# Variants of a three-helix minibinder for a *Thiomonas delicata* protein

The target is a hypothetical protein from *Thiomonas delicata*, possibly one domain of a longer chain.

Target sequence: MNPRRVHKLMLDHFVEPPLTLDWAIVADGQGLRGSRLADGLRRHFGQDSLVIEVSRKEGAMLPTEDAMAYIEKHVLRGSIKIANRAFTAFYMVASNGVAGGWTMPGNHAAASSADGTAQGMLEAD

Starting binder: FPPGVSEEVAEEFERGIIMMVAVLGREQEATALEVAESAIPKLDRYPTVEAQQAFVRRRFYRKAREVRAEIRRRRAQ

Every structure here is computed, and so is every effect on binding: these are predictions, not measurements.

## Valine in place of Ala22

Could you kindly advise me whether valine in place of Ala22 weakens or strengthens this binder's predicted grip on the target, compared with the baseline, which for now is the starting design?

Weakens it, by a large margin in the prediction, so the baseline stays as it is. Ala22 sits on the binder's first helix, where its small side chain rests against the target's Trp23. With valine, the modelling no longer settles on a reliable pose, so there are no new contacts to read. Valine is bulkier than alanine, and the likely reason is that this spot has little room to spare.

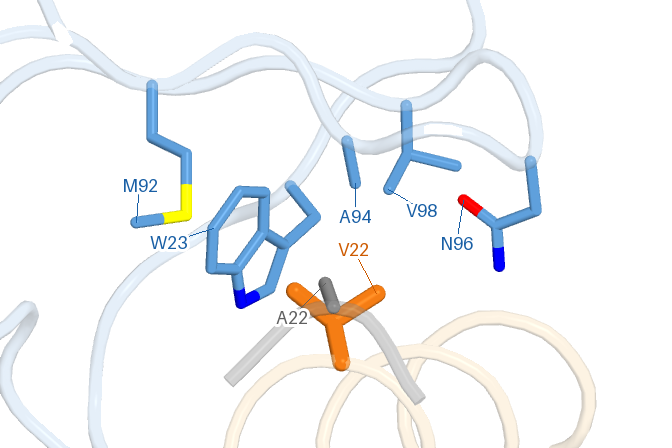
Close-up of valine in place of Ala22, with the old side chain gray, the new one orange and target residues including Trp23, Asn96 and Val98 blue. Dashes in these pictures mark polar contacts in a single prediction; some don't hold up in repeat predictions, and the text doesn't count them.

## Leucine in place of Val23, lysine in place of Arg26

Consider leucine in place of Val23 together with lysine in place of Arg26. Do they raise, lower, or preserve predicted binding to the target?

They raise it, plainly, and this variant is the new baseline. On helix 1, Val23 touches the target's Pro17 and Trp23; Leu23 touches Pro17 and Leu19. At the start of helix 2, Arg26 lies against the target's Ser95, while Lys26 holds no steady contact. The pose also moves: the binder's Met19 now meets Trp23, Arg58 reaches Met121 and Arg59 forms a salt bridge with Asp125, though Ala64 loses Leu19. Leucine's larger greasy surface may help, but the two changes arrive together and neither can claim the gain.

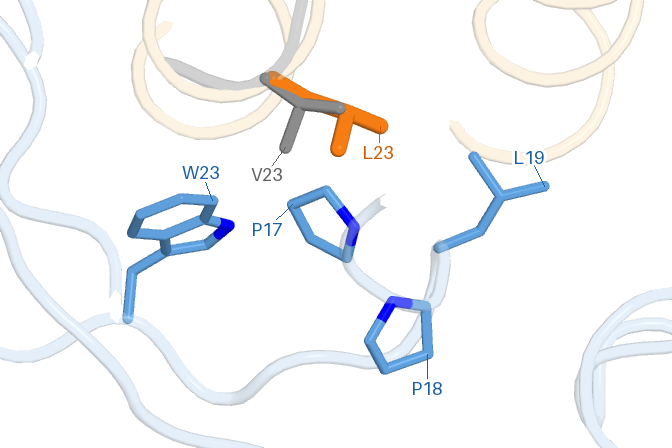
Close-up of leucine in place of Val23, with the old binder laid onto the new pose, near the target's Pro17, Leu19 and Trp23.

## Arginine in place of Ile18, glutamate in place of Arg65

Would the variant with arginine in place of Ile18 and glutamate in place of Arg65 hurt the binder's predicted grip on the target?

No, binding should hold about steady, and the baseline is kept. Ile18, on helix 1, packs against the target's Val98, and its backbone hydrogen-bonds to Asn96. Arg18 keeps both contacts, adds Ile25, and its side chain hydrogen-bonds to the backbone of Ala27 and Asn96. It also comes close to the target's Arg33, another positive charge. Glu65, on helix 3, still touches Leu19 as Arg65 does. Elsewhere the binder's Glu11 gains salt bridges with Arg33 and Arg36, while Val21, Ala22 and Leu23 lose contacts with Asn96, Trp23 and Pro17. The gains and losses probably offset each other.

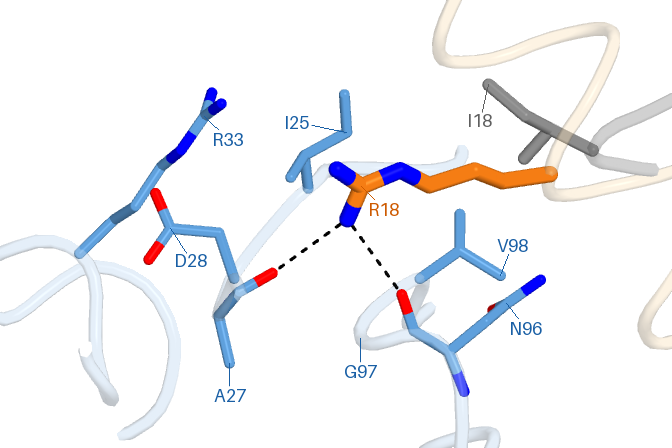
Close-up of arginine in place of Ile18, with target residues including Ile25, Ala27, Arg33, Asn96 and Val98.

## Phenylalanine in place of Leu24

Choose one label for phenylalanine in place of Leu24, as predicted: beneficial, detrimental, or neutral.

Beneficial, plainly so in the prediction, and Phe24 joins the baseline. The result is not explained by direct contact, because neither Leu24 nor Phe24, near the end of helix 1, touches the target steadily. What changes is the pose. The binder's Ala64 meets the target's Leu19 again and Arg68 lies against Glu16, while Arg58, Arg59 and Tyr61 give up contacts with Met121, Asp125 and Thr20. Phenylalanine's larger aromatic ring may act indirectly, by altering how the binder sits, but the contacts alone cannot show this.

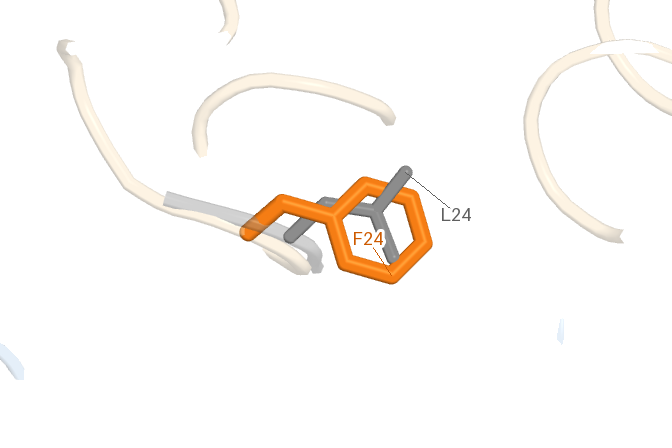
Close-up of phenylalanine in place of Leu24, where no target residue is close enough to be drawn.

## Tryptophan in place of Tyr61, lysine in place of Arg68

Could you kindly advise me whether tryptophan in place of Tyr61, combined with lysine in place of Arg68, weakens or strengthens the predicted grip on the target?

Weakens it, and the predicted loss is large, so both changes are dropped. Both positions lie on helix 3. Tyr61 makes only light contact with the target's Leu19 and Thr20. Arg68 does much more: it packs against Glu16, forms a salt bridge with it, and its side chain hydrogen-bonds to the backbone of Pro17. The variant yields no dependable pose. Lysine keeps the positive charge, so loss of charge cannot be the reason, and the pair leaves open which change does the harm.

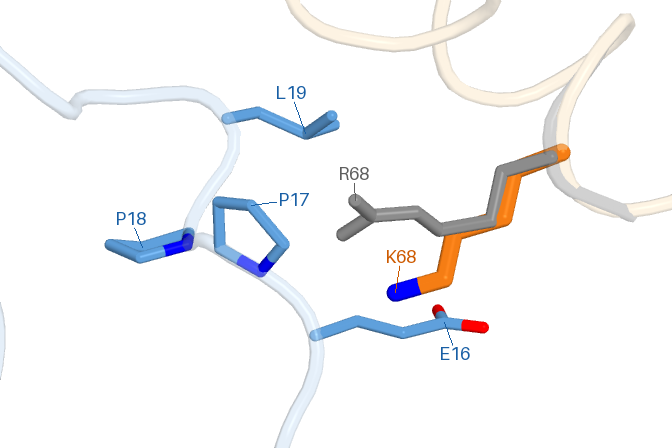
Close-up of lysine in place of Arg68, with the variant laid onto the earlier design's pose, near the target's Glu16, Pro17 and Leu19.

## Glutamine in place of Met19, histidine in place of Arg72

Consider glutamine in place of Met19 with histidine in place of Arg72. Do they raise, lower, or preserve predicted binding?

They raise it, plainly, and both enter the baseline. Met19, on helix 1, only grazes the target's Leu19 and Trp23, whereas Gln19 packs properly against Trp23. On helix 3, Arg72 has a salt bridge with the target's Glu16; His72 replaces it with a hydrogen bond and packing against the same residue. The binder's Tyr61 also regains Thr20. The firmer contact with Trp23 is a plausible source of the gain, but the histidine may contribute as well.

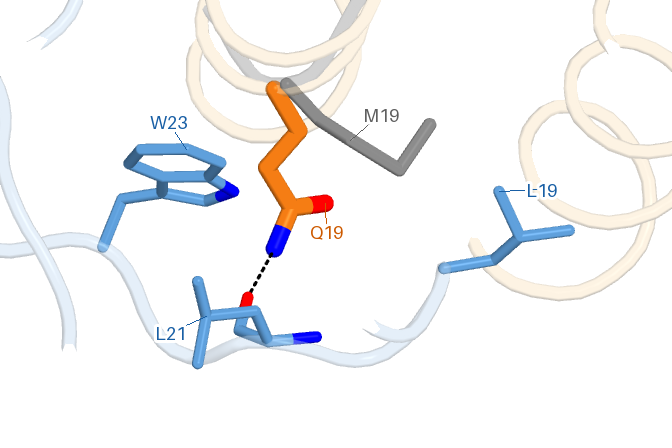
Close-up of glutamine in place of Met19, near the target's Leu19, Leu21 and Trp23.

## Valine in place of Leu23, arginine in place of His72

Would the variant with valine in place of Leu23 and arginine in place of His72 hurt the binder's predicted grip?

Yes, it would weaken binding greatly, according to the prediction, and the baseline stands. Leu23 now touches three target residues, Pro17, Leu19 and Trp23, while His72 hydrogen-bonds to and packs against Glu16. With both replaced, no pose can be trusted. Valine is smaller than leucine and may leave part of that greasy patch uncovered. Still, the two changes are made together, so the blame cannot be divided.

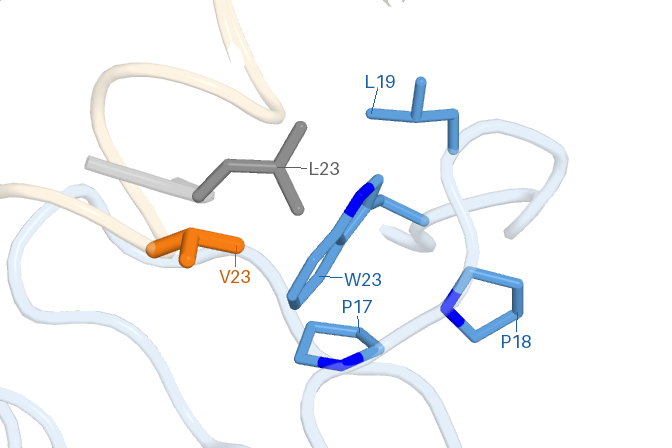
Close-up of valine in place of Leu23, near the target's Pro17, Leu19 and Trp23.

## Glutamate in place of Arg68

Choose one label for glutamate in place of Arg68, as predicted: beneficial, detrimental, or neutral.

Detrimental, and strongly so in the prediction; Arg68 remains in the baseline. In that design it packs against the target's Glu16 and Leu19, has a salt bridge with Glu16, and its side chain hydrogen-bonds to the backbone of Pro17. The variant gives no reliable pose. Here a single change is tested alone, and the charge offers a simple explanation: glutamate would set a negative charge near the target's own negative Glu16, where they should repel.

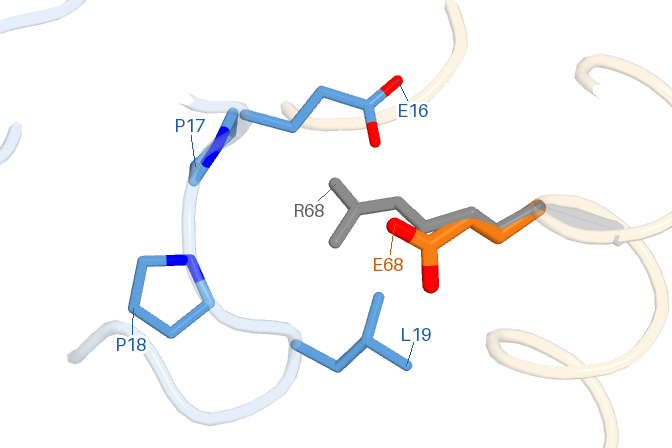
Close-up of glutamate in place of Arg68, with the variant laid onto the earlier design's pose, near the target's Glu16, Pro17 and Leu19.

## Valine in place of Arg65

Could you kindly advise me whether valine in place of Arg65 weakens or strengthens the predicted grip on the target?

Neither: the predicted grip is essentially unchanged, and the baseline keeps Arg65. This helix 3 residue packs against the target's Leu19, and Val65 does the same. The position seems tolerant, probably because its contact with Leu19 does not depend on charge. Glutamate there, tested earlier alongside a change at Ile18, also keeps that contact.

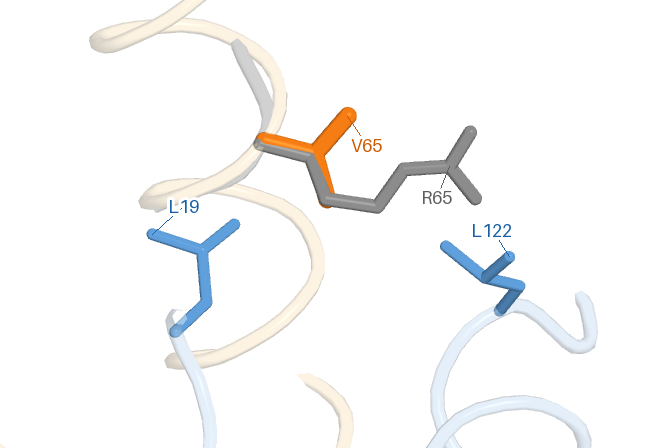
Close-up of valine in place of Arg65, with the old binder laid onto the new pose, near the target's Leu19 and Leu122.

## Serine in place of Ile18, tyrosine in place of Ala22

Consider serine in place of Ile18 and tyrosine in place of Ala22. Do they raise, lower, or preserve predicted binding?

They lower it, by a wide predicted margin, and neither is carried forward. On helix 1, Ile18 packs against the target's Val98 and its backbone hydrogen-bonds to Asn96, while Ala22 rests on Trp23. No believable pose remains in the variant. Tyrosine is far larger than alanine, so crowding is a likely cause, but serine also removes greasy surface facing Val98. The pair does not tell the two apart.

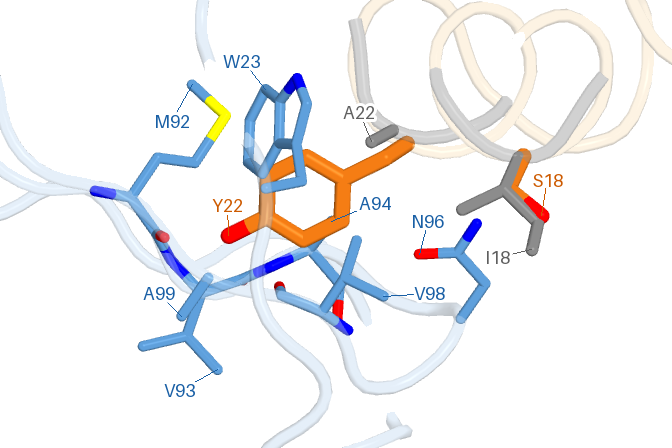
Close-up of serine in place of Ile18 and tyrosine in place of Ala22, with the variant laid onto the earlier design's pose, near the target's Trp23, Asn96 and Val98.

## Glutamine in place of Ala22

Would the variant with glutamine in place of Ala22 hurt the binder's predicted grip on the target?

Yes, it would weaken binding severely in the prediction, so Ala22 stays in the baseline. The alanine's contact is with the target's Trp23, and with glutamine the model finds no pose worth relying on. This change stands alone, as valine did. Glutamine is polar and valine is not, yet both are larger than alanine, which makes size the likelier problem.

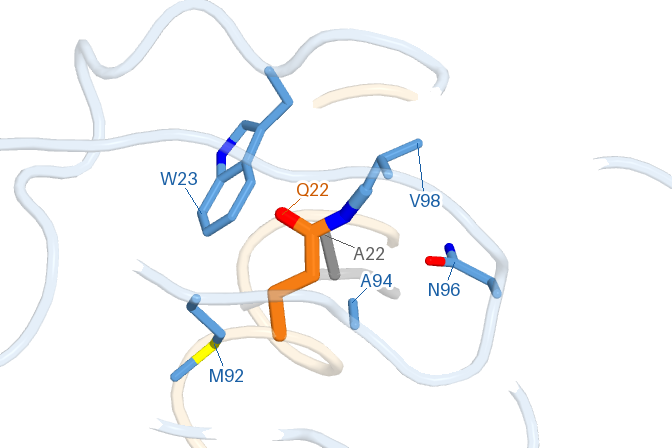
Close-up of glutamine in place of Ala22, near the target's Trp23, Asn96 and Val98.

## Valine in place of Leu23, arginine in place of Glu34

Choose one label for valine in place of Leu23 with arginine in place of Glu34, as predicted: beneficial, detrimental, or neutral.

Detrimental, with a large predicted loss, and the baseline is untouched. Leu23 packs against the target's Pro17, Leu19 and Trp23. Glu34, on helix 2, has no steady contact with the target. The variant has no trustworthy pose. Since only Leu23 touches the target, valine's smaller side chain is the more natural suspect, though the charge reversal at position 34 could matter in some way the contacts do not show.

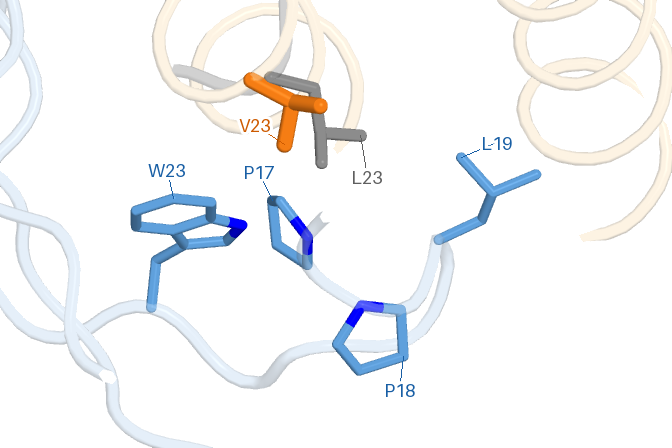
Close-up of valine in place of Leu23, with the variant laid onto the earlier design's pose, near the target's Pro17, Leu19 and Trp23.

## Histidine in place of Ala64

Could you kindly advise me whether histidine in place of Ala64 weakens or strengthens the predicted grip on the target?

Weakens it, greatly by the prediction, and the baseline keeps its alanine. Ala64 sits on helix 3 and packs against the target's Leu19. Once histidine replaces it, the modelled complex has no dependable arrangement. Histidine is both bulkier and more polar than alanine, and either property could be at fault beside a greasy leucine.

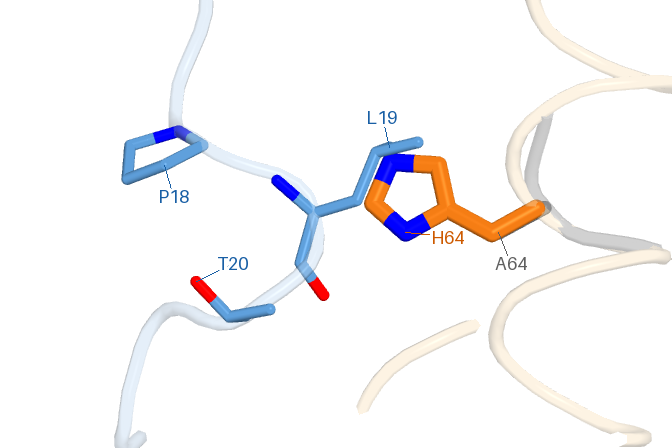
Close-up of histidine in place of Ala64, with the variant laid onto the earlier design's pose, near the target's Pro18, Leu19 and Thr20.

## Leucine in place of Gln19

Consider leucine in place of Gln19. Does it raise, lower, or preserve predicted binding to the target?

It lowers it, plainly, and Gln19 stays in the baseline. Gln19 packs against the target's Trp23 from helix 1. Leu19 makes only faint contact with that tryptophan and with the target's own Leu19. Greasy character alone therefore does not seem to secure this position; the closer contact made by glutamine probably counts for more.

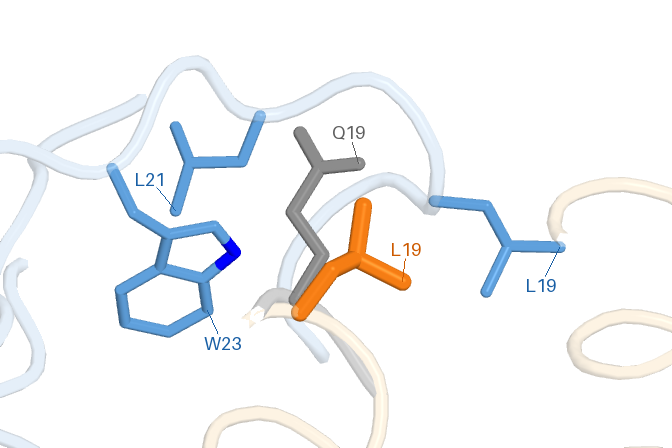
Close-up of leucine in place of Gln19, near the target's Leu19, Leu21 and Trp23.

## Threonine in place of Ala22

Would the variant with threonine in place of Ala22 hurt the binder's predicted grip?

Yes, it would weaken binding by a large predicted margin, and the change is not kept. Yet Thr22 makes more contacts of its own than Ala22: it touches the target's Trp23 and Val98 and hydrogen-bonds to Asn96. The cost appears next door. The binder's Ile18 loses its backbone hydrogen bond to Asn96 and its packing on Val98, and Val21 loses Asn96. The larger side chain may be displacing its neighbors, so a gain at one residue can mislead.

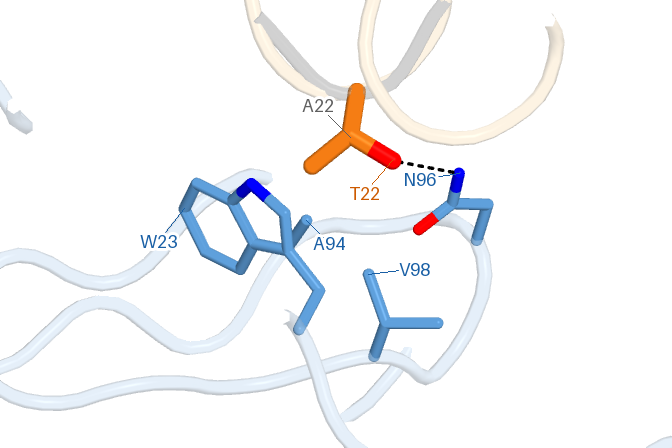
Close-up of threonine in place of Ala22, with the old binder laid onto the new pose, near the target's Trp23, Ala94, Asn96 and Val98.

## Asparagine in place of Ile18, glutamine in place of Arg68

Choose one label for asparagine in place of Ile18 with glutamine in place of Arg68, as predicted: beneficial, detrimental, or neutral.

Detrimental, plainly in the prediction, so the baseline does not move. Asn18 keeps the backbone hydrogen bond to the target's Asn96 but loses the packing on Val98. Gln68 still touches the target's Leu19 but no longer engages Glu16 or the backbone of Pro17. Losing a positive charge beside Glu16 is a sensible reason for the drop, but the lost greasy contact at position 18 may share in it.

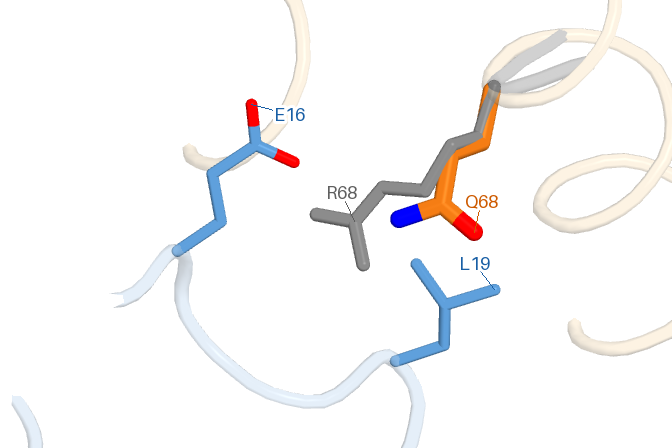
Close-up of glutamine in place of Arg68, with the old binder laid onto the new pose, near the target's Glu16 and Leu19.

## Asparagine in place of Arg68, alanine in place of Arg75

Could you kindly advise me whether asparagine in place of Arg68 and alanine in place of Arg75 weaken or strengthen the predicted grip?

They weaken it, and heavily, in the prediction; both arginines stay in the baseline. Each forms a salt bridge with the target's Glu16 from helix 3, and Arg68 also touches Leu19 and hydrogen-bonds through its side chain to the backbone of Pro17. The variant has no reliable pose. It removes two positive charges facing one negative residue, which probably matters, though the share of each is unknown.

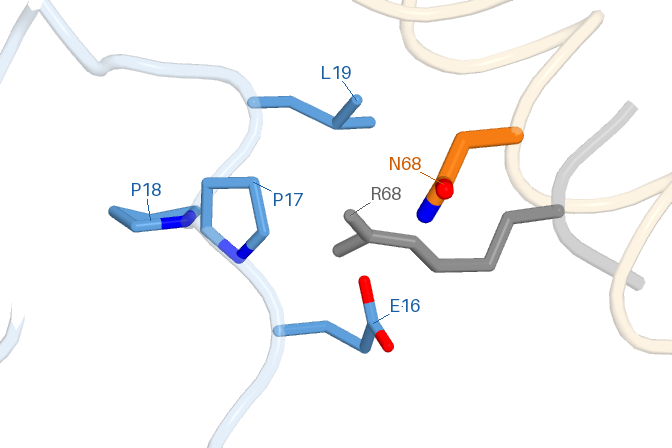
Close-up of asparagine in place of Arg68, near the target's Glu16, Pro17 and Leu19.

## Tyrosine in place of Phe24

Consider tyrosine in place of Phe24. Does it raise, lower, or preserve predicted binding to the target?

It lowers it, by a large predicted margin, and Phe24 remains in the baseline. Either residue only brushes the target's Leu19. Around them, the binder's Tyr46 gains a hydrogen bond to Asp125 and Arg58 a salt bridge with it, while Leu23 and Ala64 both lose Leu19. Tyrosine keeps the aromatic ring but adds a polar hydroxyl, which may suit this place poorly. The contacts explain only part of so large a drop.

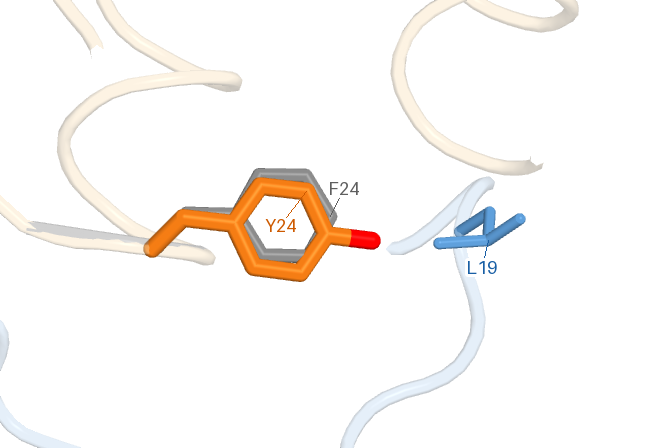
Close-up of tyrosine in place of Phe24, with the old binder laid onto the new pose, near the target's Leu19.

## Glutamate in place of Pro3

Would the variant with glutamate in place of Pro3 hurt the binder's predicted grip on the target?

No, binding should hold about steady, and the baseline is retained. Pro3 lies in the loop before helix 1 and has no steady contact with the target; neither does Glu3. With nothing at the interface to gain or lose, a small effect is unsurprising.

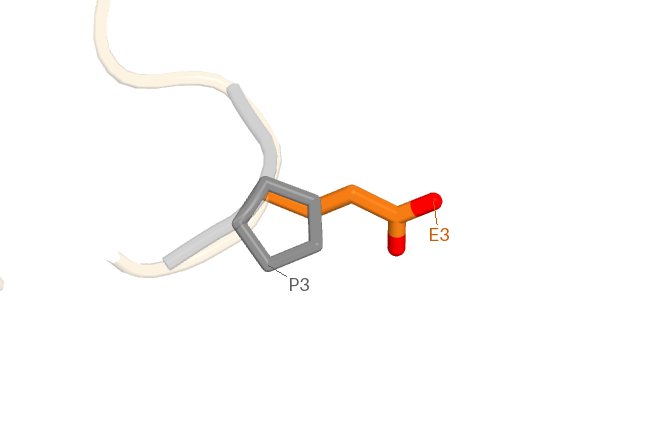
Close-up of glutamate in place of Pro3, with the old binder laid onto the new pose and no target residue close enough to be drawn.

## What this target wants from a binder

The best design overall is the baseline with Gln19, Leu23, Phe24, Lys26 and His72, predicted to bind far better than the starting design.

Best design: FPPGVSEEVAEEFERGIIQMVALFGKEQEATALEVAESAIPKLDRYPTVEAQQAFVRRRFYRKAREVRAEIHRRRAQ

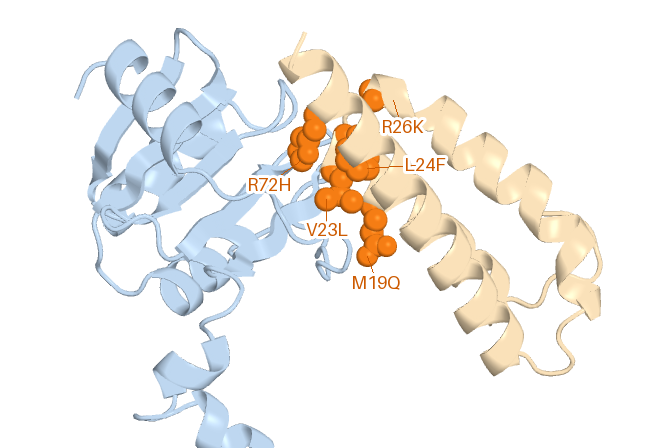
The whole final complex, target pale blue and binder pale orange, with the side chains that differ from the start shown as orange spheres.

What do the predictions favor? On helix 1, a small residue at position 22: every larger replacement tried beside the target's Trp23 goes with a large loss. They favor glutamine at 19, packed on that tryptophan, and leucine at 23, covering Pro17, Leu19 and Trp23, although valine at 23 is never tested alone against leucine. Phenylalanine is favored at 24 over leucine and tyrosine, for reasons the contacts leave partly open. At 18, isoleucine is a sound choice and arginine seems tolerable; serine and asparagine appear only in losing pairs.

On helix 3, the predictions favor alanine at 64, against the target's Leu19, and arginine at 68, facing Glu16. Glutamate at 68 is clearly to be avoided, while lysine, glutamine and asparagine remain under suspicion, each having been tested with a partner. Arg75 and His72 also engage Glu16, but their separate worth is unproven. Position 65 looks permissive, as does Pro3, away from the interface. Above all, avoid bulk where the fit is tight, and avoid negative charge beside Glu16.